# Editing a minibinder against a DUF2844 protein from Trinickia

## The starting design

The starting design is a helical minibinder of 92 residues, modelled against a DUF2844 domain-containing protein from Trinickia, or possibly one domain of it. All structures and outcomes here are computed predictions, and none comes from an experiment.

Target: MRITRIAACAATVAFCFTSTAYAALGGSPSTPANLHPTASASVATQAGSGYSVNVTTFSDGLVVREYVANGAVFGVSWSGPSMPDLTVLFGSYYAPLQQGASDYRKANGGLSMVIVNQAGLVAQVGGRAGAFSGHAYLPNALPSGVAASAIQ

Starting binder: NAIEELKQYMNPDDEELKQFIEIMEIIEENEDFDFEDLNISKEELEKLFKRLKNLMYYLKFLYPDEEDEEFKIFKELFKLFEKYYKKFLKKQ

Backbone model:
Amino acid sequence: MRITRIAACAATVAFCFTSTAYAALGGSPSTPANLHPTASASVATQAGSGYSVNVTTFSDGLVVREYVANGAVFGVSWSGPSMPDLTVLFGSYYAPLQQGASDYRKANGGLSMVIVNQAGLVAQVGGRAGAFSGHAYLPNALPSGVAASAIQ
Amino acid sequence: NAIEELKQYMNPDDEELKQFIEIMEIIEENEDFDFEDLNISKEELEKLFKRLKNLMYYLKFLYPDEEDEEFKIFKELFKLFEKYYKKFLKKQ
């Protein structure tokens, strides 16, 4: 008696993940050339408690930090004489960033700083000629035991 | 009078904006202005221009509609600065 089992074809449906290269915040770390194409970059990784930090230092003095846990960027910061491309760094969070910045400026005036807290984004963006800085994080993506103050 | 209006919005401790304002005052008083006439190196002028471009990018983020009078004043003055800077580069 021959037992012919048709092996259940475990069709390995490989999900084709299309590119998610548009956003650091909420997604994968950015590509330095997309983030700041006018300068060369070096990248170093630093360990944190339950996360890692990609520190990108550009030849013009701009430093960008991307705080990573579970394969996703949950916080960012920058400082230097230039600005990173905020559309690249914030991705889908750029729209609420810009709306919150507009609202803050209309309520408070001035050119030096804006504070945003809306749509699952907390951010501070500031600067003057030769000295820009900012940070942002996703409150719902902070790793357990990580305070917002860790993002600097 | 755009320069006087811009001074009212600015932090007086910002050395790069202070230098920009000083240059713009000279430009507005001198139809034949040329950066060669200033005691400023090519490297220093390039550095200032890059910093002002970065400031323009930041202000564009703050004022995406470009309707704010403060931004319009800076934009007008920066365009004039850029005009003379490009003339200077052509001569190099």
């Amino acid at each position: 008696m021959r037992i012919t089992r048709i092996a259940a074809c475990a069709a390995t449906v490989a999900f084709c993940f299309t590119s998610t290269a548009y956003a650091a915040l909420g997604g994968s770390p950015s590509t330095p050339a997309n983030l700041h194409p006018t300068a060369s970059a070096s990248v170093a990784t630093q360990a944190g408690s339950g996360y890692s930090v990609n520190v990108t230092t550009f030849s013009d003095g701009l430093v960008v930090r991307e705080y990573v846990a579970n394969g996703a960027v949950f916080g960012v910061s920058w400082s230097g004489p230039s600005m990173p491309d905020l559309t690249v760094l914030f991705g889908s969070y750029y729209a609420p960033l810009q709306q919150g910045a507009s609202d803050y400026r209309k309520a408070n005036g001035g050119l030096s700083m804006v504070i945003v807290n809306q749509a699952g984004l907390v951010a501070q963006v500031g600067g003057r000629a030769g000295a820009f800085s900012g940070h942002a994080y996703l409150p719902n993506a902070l790793p357990s035991g990580v305070a917002a103050s860790a993002i600097q | 009078n755009a320069i006087e209006e811009l001074k009212q919005y600015m932090n007086p401790d910002d050395e790069e904006l202070k230098q920009f304002i000083e240059i713009m005052e000279i430009i507005e008083e001198n139809e034949d202005f040329d950066f060669e006439d200033l005691n400023i190196s090519k490297e220093e002028l390039e550095k200032l221009f890059k910093r002002l471009k970065n400031l323009m990018y930041y202000l564009k983020f703050l004022y995406p509609d470009e309707e704010d009078e403060e931004f319009k004043i800076f934009k007008e003055l920066f365009k004039l600065f850029e005009k003379y800077y490009k003339k200077f580069l052509k001569k190099q």

The binder rests mainly on its third helix. Its Asn54, Leu55, Tyr57 and Tyr58 cover a largely nonpolar stretch of the target that includes Met83, Ala129 and Phe132. Further along, binder Phe61 sits among target Leu86, Tyr94, Leu97, Ala101 and Val125, while binder Leu59, Leu62 and Tyr63 gather around target Leu111. At the edge, binder Asp68 forms a salt bridge with target Arg105.

Every edit is to the binder, and each mutant is compared with the working design, the best one so far.

## P64K

Binder Pro64, in the loop after the third helix, rests against target Gln98. With lysine here, the modelled interface improves. Lys64 keeps that contact and adds a hydrogen bond to target Gln99, probably because its long, flexible side chain offers a donor that proline lacks. P64K enters the working design.

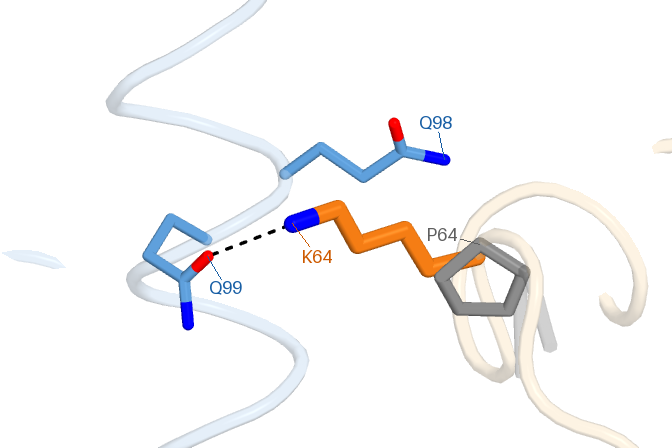
P64K beside target Gln98 and Gln99, with the old side chain gray, the new one orange and target residues blue. Throughout, dashed lines are the polar contacts of just the one model drawn; the description keeps to bonds found in a majority of the models.

## L62F and Y63F

At the end of the binder's third helix, Leu62 touches target Leu111 and Val114 and hydrogen-bonds through its backbone to target Arg105. Binder Tyr63 lies against target Arg105 and Leu111. Predicted binding is weaker when both become phenylalanine.

Phe62 keeps the same neighbours without the hydrogen bond, while Phe63 leaves target Leu111 and makes a backbone hydrogen bond to target Gln98. The helix end may be shifting, but neither edit can be blamed alone. Both are dropped.

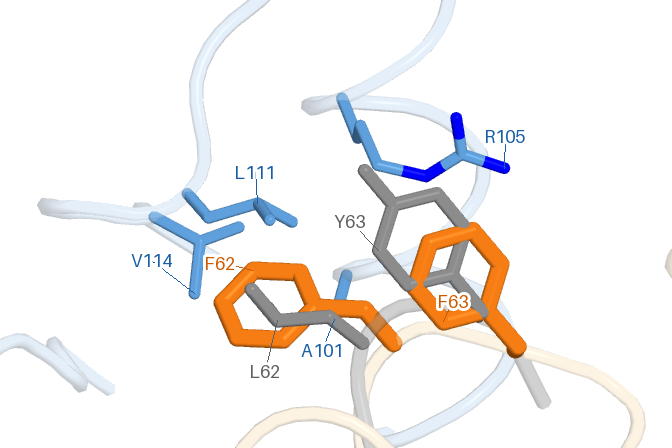
L62F and Y63F near target Arg105, Leu111 and Val114.

## N54S

Binder Asn54 contacts target Ser82 and Phe132 and hydrogen-bonds to the backbone of target Pro81. Serine leaves predicted binding about the same. It loses the hydrogen bond but keeps the other contacts, suggesting that the bond contributes little. The working design keeps asparagine.

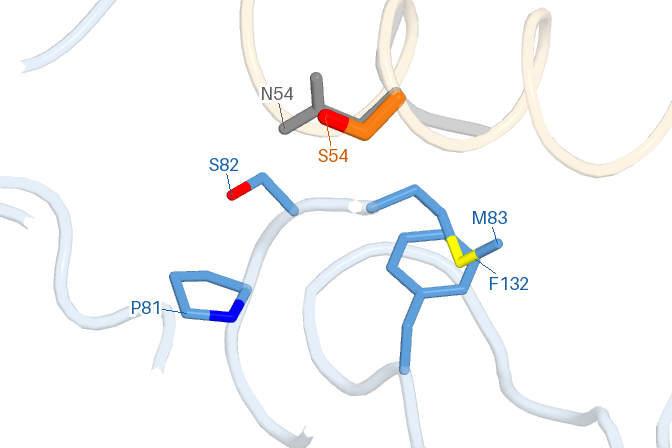
N54S with target Pro81, Ser82 and Phe132.

## N11Y and D14E

In the binder's first loop, Asn11 only grazes target Ser112, while Asp14 lies against target Arg128 and Ala129 and hydrogen-bonds to the latter's backbone. The mutant's modelled interface is essentially unchanged. Tyr11 merely brushes target Gly110 and Leu111. Glu14 gives up target Ala129 for a salt bridge with target Arg128, perhaps an even trade. Neither edit is kept.

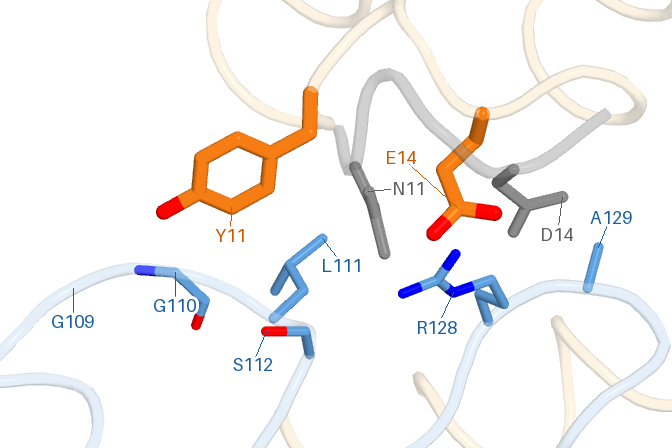
N11Y and D14E near target Leu111, Ser112, Arg128 and Ala129.

## Y58L

Binder Tyr58 spreads across target Met83, Val125, Gly126 and Phe132 and hydrogen-bonds to the backbone of target Leu111. The modelled interface deteriorates with leucine, and the binder takes a different pose. Leu58 makes only glancing contact with target Leu111, Met113 and Val125. Nonpolar character alone seems insufficient without tyrosine's reach, flat ring and hydroxyl. Tyr58 stays.

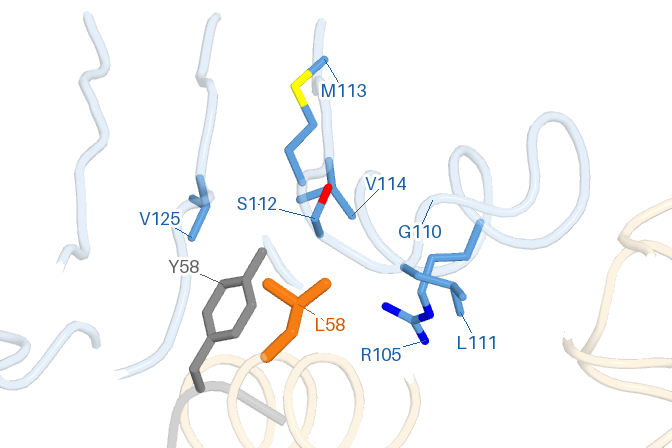
Y58L among target Leu111, Met113 and Val125.

## L62A

This mutant shortens binder Leu62, which meets target Leu111 and Val114 and has a backbone hydrogen bond to target Arg105. Predicted binding weakens. Ala62 just skims target Ala101, Ser102 and Arg105, and binder Tyr58 loses its hydrogen bond to target Leu111. Leucine probably fills a space that a methyl group cannot, steadying its neighbours too. The edit is discarded.

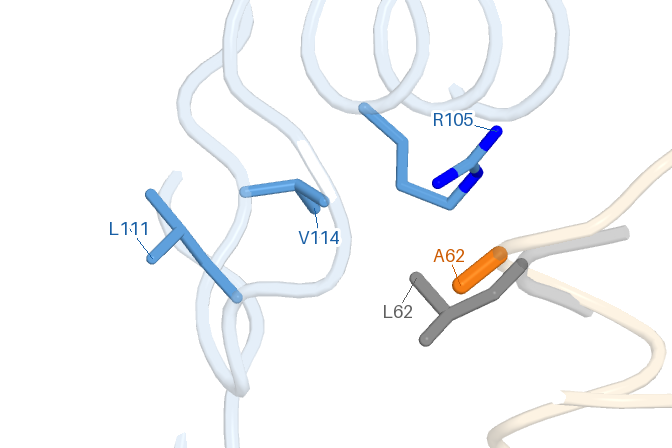
L62A beside target Arg105, Leu111 and Val114.

## Y58V

Valine replaces binder Tyr58, removing the ring that spans target Met83 to Phe132 and the hydrogen bond to target Leu111. Predicted binding is far weaker, and the binder cannot be placed with confidence. Valine is shorter than leucine and less comfortable in a helix, which may explain the larger loss. The working design is unchanged.

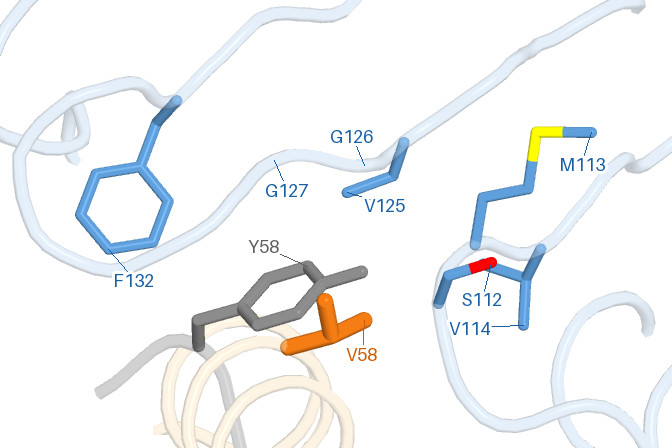
Y58V with target Val125, Gly126 and Phe132.

## Y57K

Binder Tyr57 leans on target Met83 and hydrogen-bonds to the backbone of target Leu86. Swapping it for lysine makes little difference to the modelled interface. Lys57 finds no lasting partner on the target, so this tyrosine appears much more dispensable than its neighbour. The edit is not adopted.

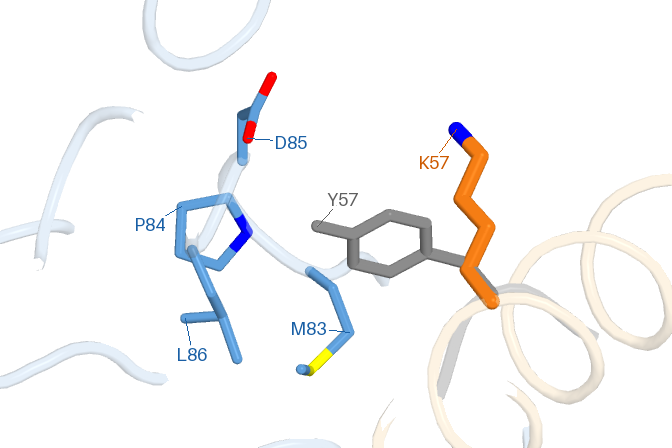
Y57K near target Met83, Asp85 and Leu86.

## F61Y

Binder Phe61 nestles among target Leu86, Tyr94, Leu97, Gln98, Ala101 and Val125. Adding a hydroxyl makes predicted binding weaker. Tyr61 moves toward target Met83 and Asp85, leaving Leu97, Ala101 and Val125, and binder Tyr57 and Tyr58 lose their hydrogen bonds to the target backbone. The largely nonpolar pocket probably accommodates a hydroxyl poorly, displacing the ring. Phe61 is retained.

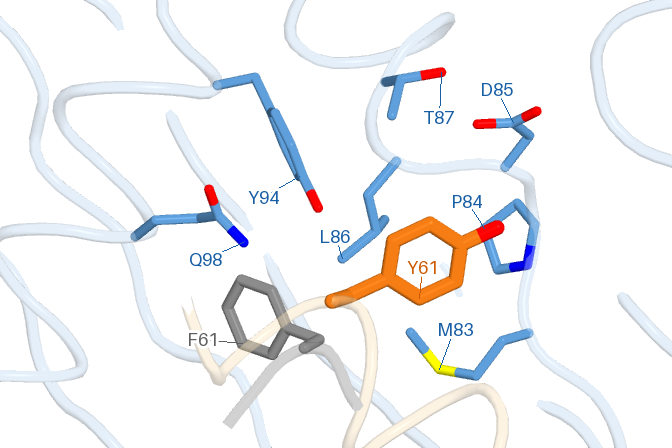
F61Y with target Met83, Asp85, Leu86 and Tyr94.

## L59Q

Binder Leu59 touches target Leu111. With glutamine in its place, the modelled interface deteriorates. Gln59 holds no consistent contact with the target, plausibly because a polar amide is a poor partner for a leucine side chain. The working design keeps Leu59.

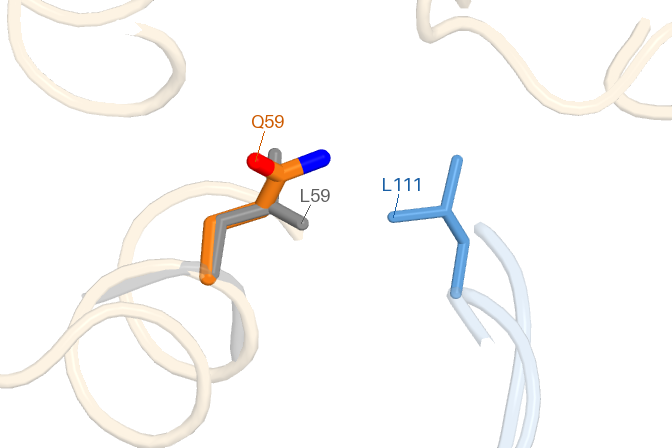
L59Q next to target Leu111.

## E16Y

Glu16, in the binder's second helix, lies against target Ala129. The tyrosine mutant has stronger predicted binding. Tyr16 touches the same residue, so no new partner explains the gain, though a ring may cover this small nonpolar side chain better than a carboxylate does. E16Y is carried forward.

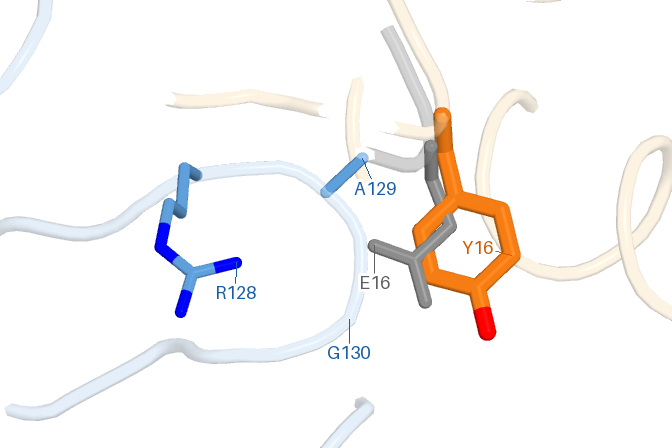
E16Y beside target Arg128, Ala129 and Gly130.

## Y16H and L55Q

Binder Tyr16 and Leu55 both contact target Ala129, and Leu55 also reaches target Phe132. Changing them together makes the modelled interface deteriorate sharply, leaving no reliable placement for the binder. Both edits bring more polar groups to a nonpolar patch, a likely cause, although their shares cannot be separated. Neither is kept.

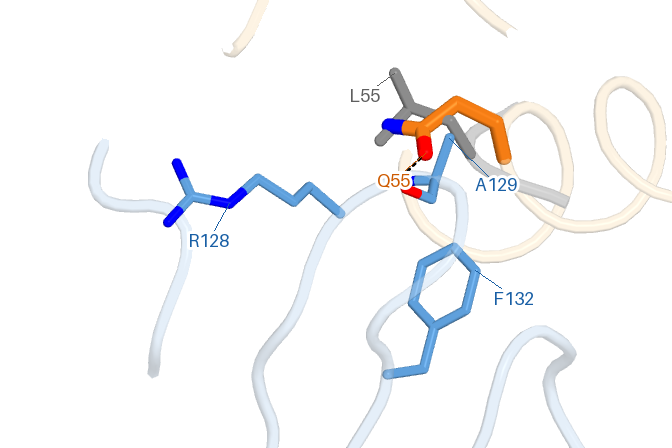
L55Q, one edit of this pair, with target Arg128, Ala129 and Phe132.

## D14L

Binder Asp14 sits against target Arg128 and Ala129, with a hydrogen bond to the Ala129 backbone. Predicted binding is much weaker with leucine. Leu14 hardly reaches either residue, and binder Asn54 and Leu55 come away from target Phe132. Since glutamate was tolerated here alongside N11Y, an acidic group near the arginine may help position this end of the binder. Asp14 stays.

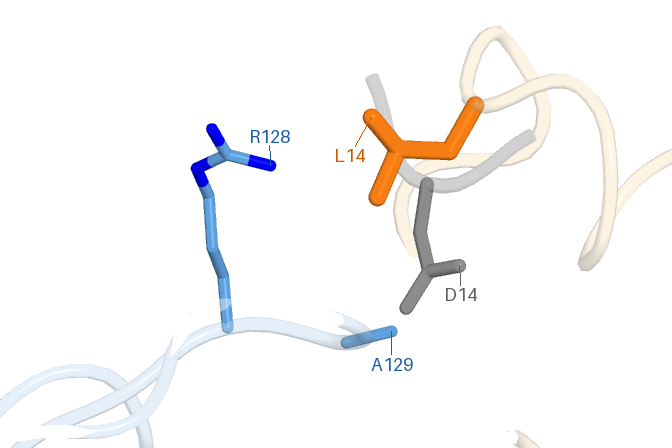
D14L near target Arg128 and Ala129, with the old binder laid onto the new pose.

## N54S and E66P

Binder Asn54 has its hydrogen bond to target Pro81, and binder Glu66, in the loop after the third helix, forms a salt bridge with target Lys106. The modelled interface improves in this mutant.

Ser54 again keeps target Ser82 and Phe132 without the hydrogen bond, and Pro66 has no regular target contact. Target Arg105 changes salt-bridge partners from binder Asp68 to Glu70 and now rests against binder Leu62. N54S alone was neutral in an earlier working design, which points tentatively to proline reshaping or stiffening the loop. Both edits are carried forward.

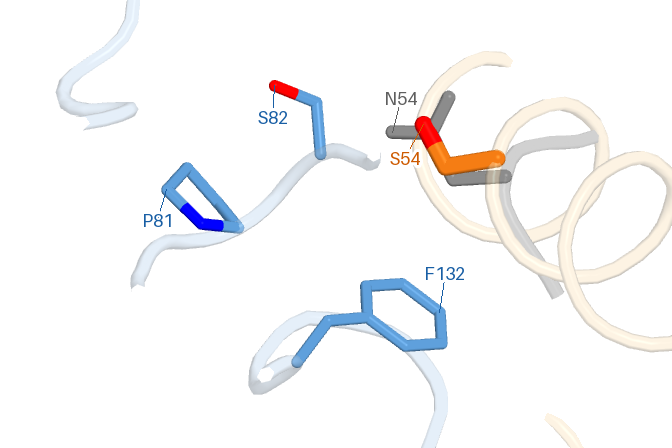
N54S, one edit of this pair, beside target Pro81, Ser82 and Phe132.

## Y16L and Y58F

Binder Tyr16 now covers target Ala129 and Gly130, while binder Tyr58 contacts target Met83, Gly126 and Phe132 and hydrogen-bonds to target Leu111. Together, the edits weaken predicted binding.

Phe58 keeps the ring contacts but lacks the hydrogen bond. Leu16 moves to target Leu111 and Ser112, and binder Asp14 loses its hold on target Arg128 and Ala129. Either change could be responsible, and both are dropped.

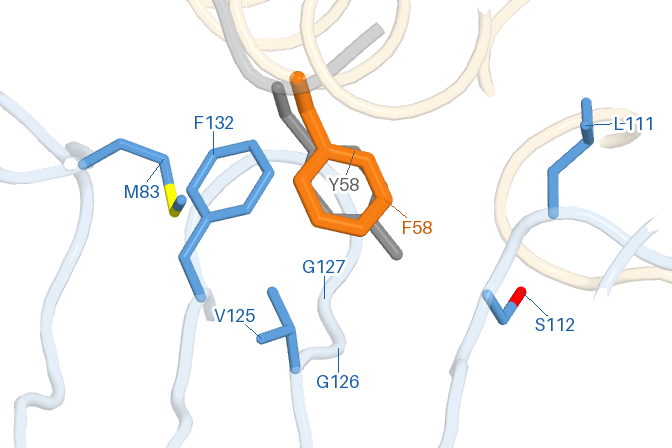
Y58F, one edit of this pair, among target Met83, Leu111, Gly126 and Phe132.

## Y16L

Here only binder Tyr16, over target Ala129 and Gly130, is replaced. The modelled interface deteriorates. Leu16 again migrates to target Leu111, with a backbone hydrogen bond to target Ser112, and binder Asp14 loses the same contacts. Tyrosine's broad ring may help hold this segment in place.

Y16L is thus enough to cause a loss, leaving the cost of Y58F unresolved. The working design keeps Tyr16.

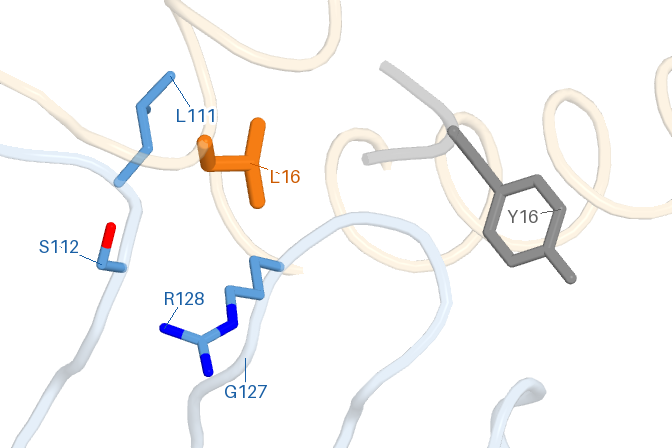
Y16L near target Leu111, Ser112 and Arg128, with the old binder laid onto the new pose.

## N11G and E46D

Binder Asn11 lightly brushes target Ser112 and Arg128, and binder Glu46, in the third helix, has no persistent target contact. Predicted binding is stronger for this mutant.

Neither new residue holds on to the target, so direct contacts do not explain the gain. Elsewhere, binder Tyr9 meets target Leu111, and binder Asp13 makes a backbone hydrogen bond to target Arg128. Binder Tyr57 regains its bond to target Leu86, while binder Asp14 loses its bond to target Ala129. Glycine may let the loop settle differently, but neither edit is tested alone. Both join the working design.

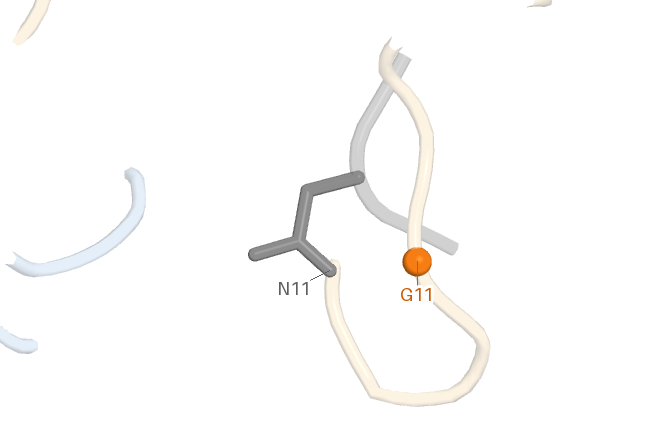
N11G, with the old binder laid onto the new pose and no target residue close enough to draw.

## D68E

Binder Asp68 no longer has a stable contact with the target. Lengthening it to glutamate gives weaker predicted binding. Glu68 forms a salt bridge with target Arg105, but binder Glu70 loses its own. Binder Leu62 exchanges packing against that arginine for a backbone hydrogen bond, and binder Leu59 leaves target Leu111. The new bridge seems to displace a better arrangement, and the edit is dropped.

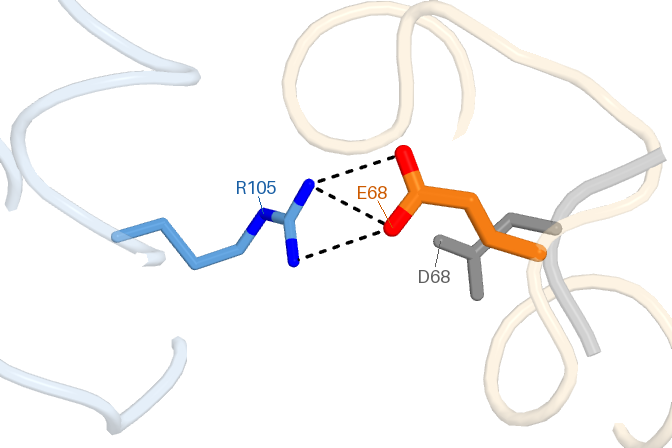
D68E beside target Arg105.

## The final design

The best design overall carries N11G, E16Y, E46D, N54S, P64K and E66P. Its predicted binding is far stronger than the starting design's, and its interface is modelled with confidence.

Final binder: NAIEELKQYMGPDDEYLKQFIEIMEIIEENEDFDFEDLNISKEELDKLFKRLKSLMYYLKFLYKDPEDEEFKIFKELFKLFEKYYKKFLKKQ

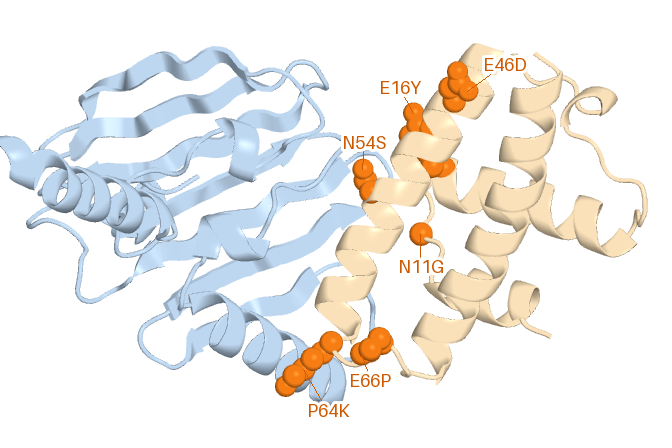
The final complex, with the target pale blue, the binder pale orange and side chains that differ from the start as orange spheres.

## What the predictions favor

The predictions favor a nonpolar helix face built around binder Tyr58 and Phe61. Position 58 suits a large ring across target Met83, Val125, Gly126 and Phe132, though the value of its hydroxyl remains open. Position 61 suits a ring without a hydroxyl in the pocket by target Leu86 and Leu97. Leucines at binder positions 59 and 62 suit target Leu111, and binder Leu55 covers target Ala129 and Phe132, although it is never changed alone.

Around this core, the models prefer binder Tyr16 over target Ala129, an acidic residue at binder position 14 near target Arg128, and binder Lys64 reaching target Gln99. Binder positions 54 and 57 are more forgiving. Gly11 and Pro66 may help through loop shape, but each arrives with another edit.

The changes to avoid are shrinking binder positions 58 or 62, adding polarity at 59 or 61, and placing leucine at 14 or 16. An added salt bridge is favored only with caution, since at target Arg105 it can cost the packing and pairing already there.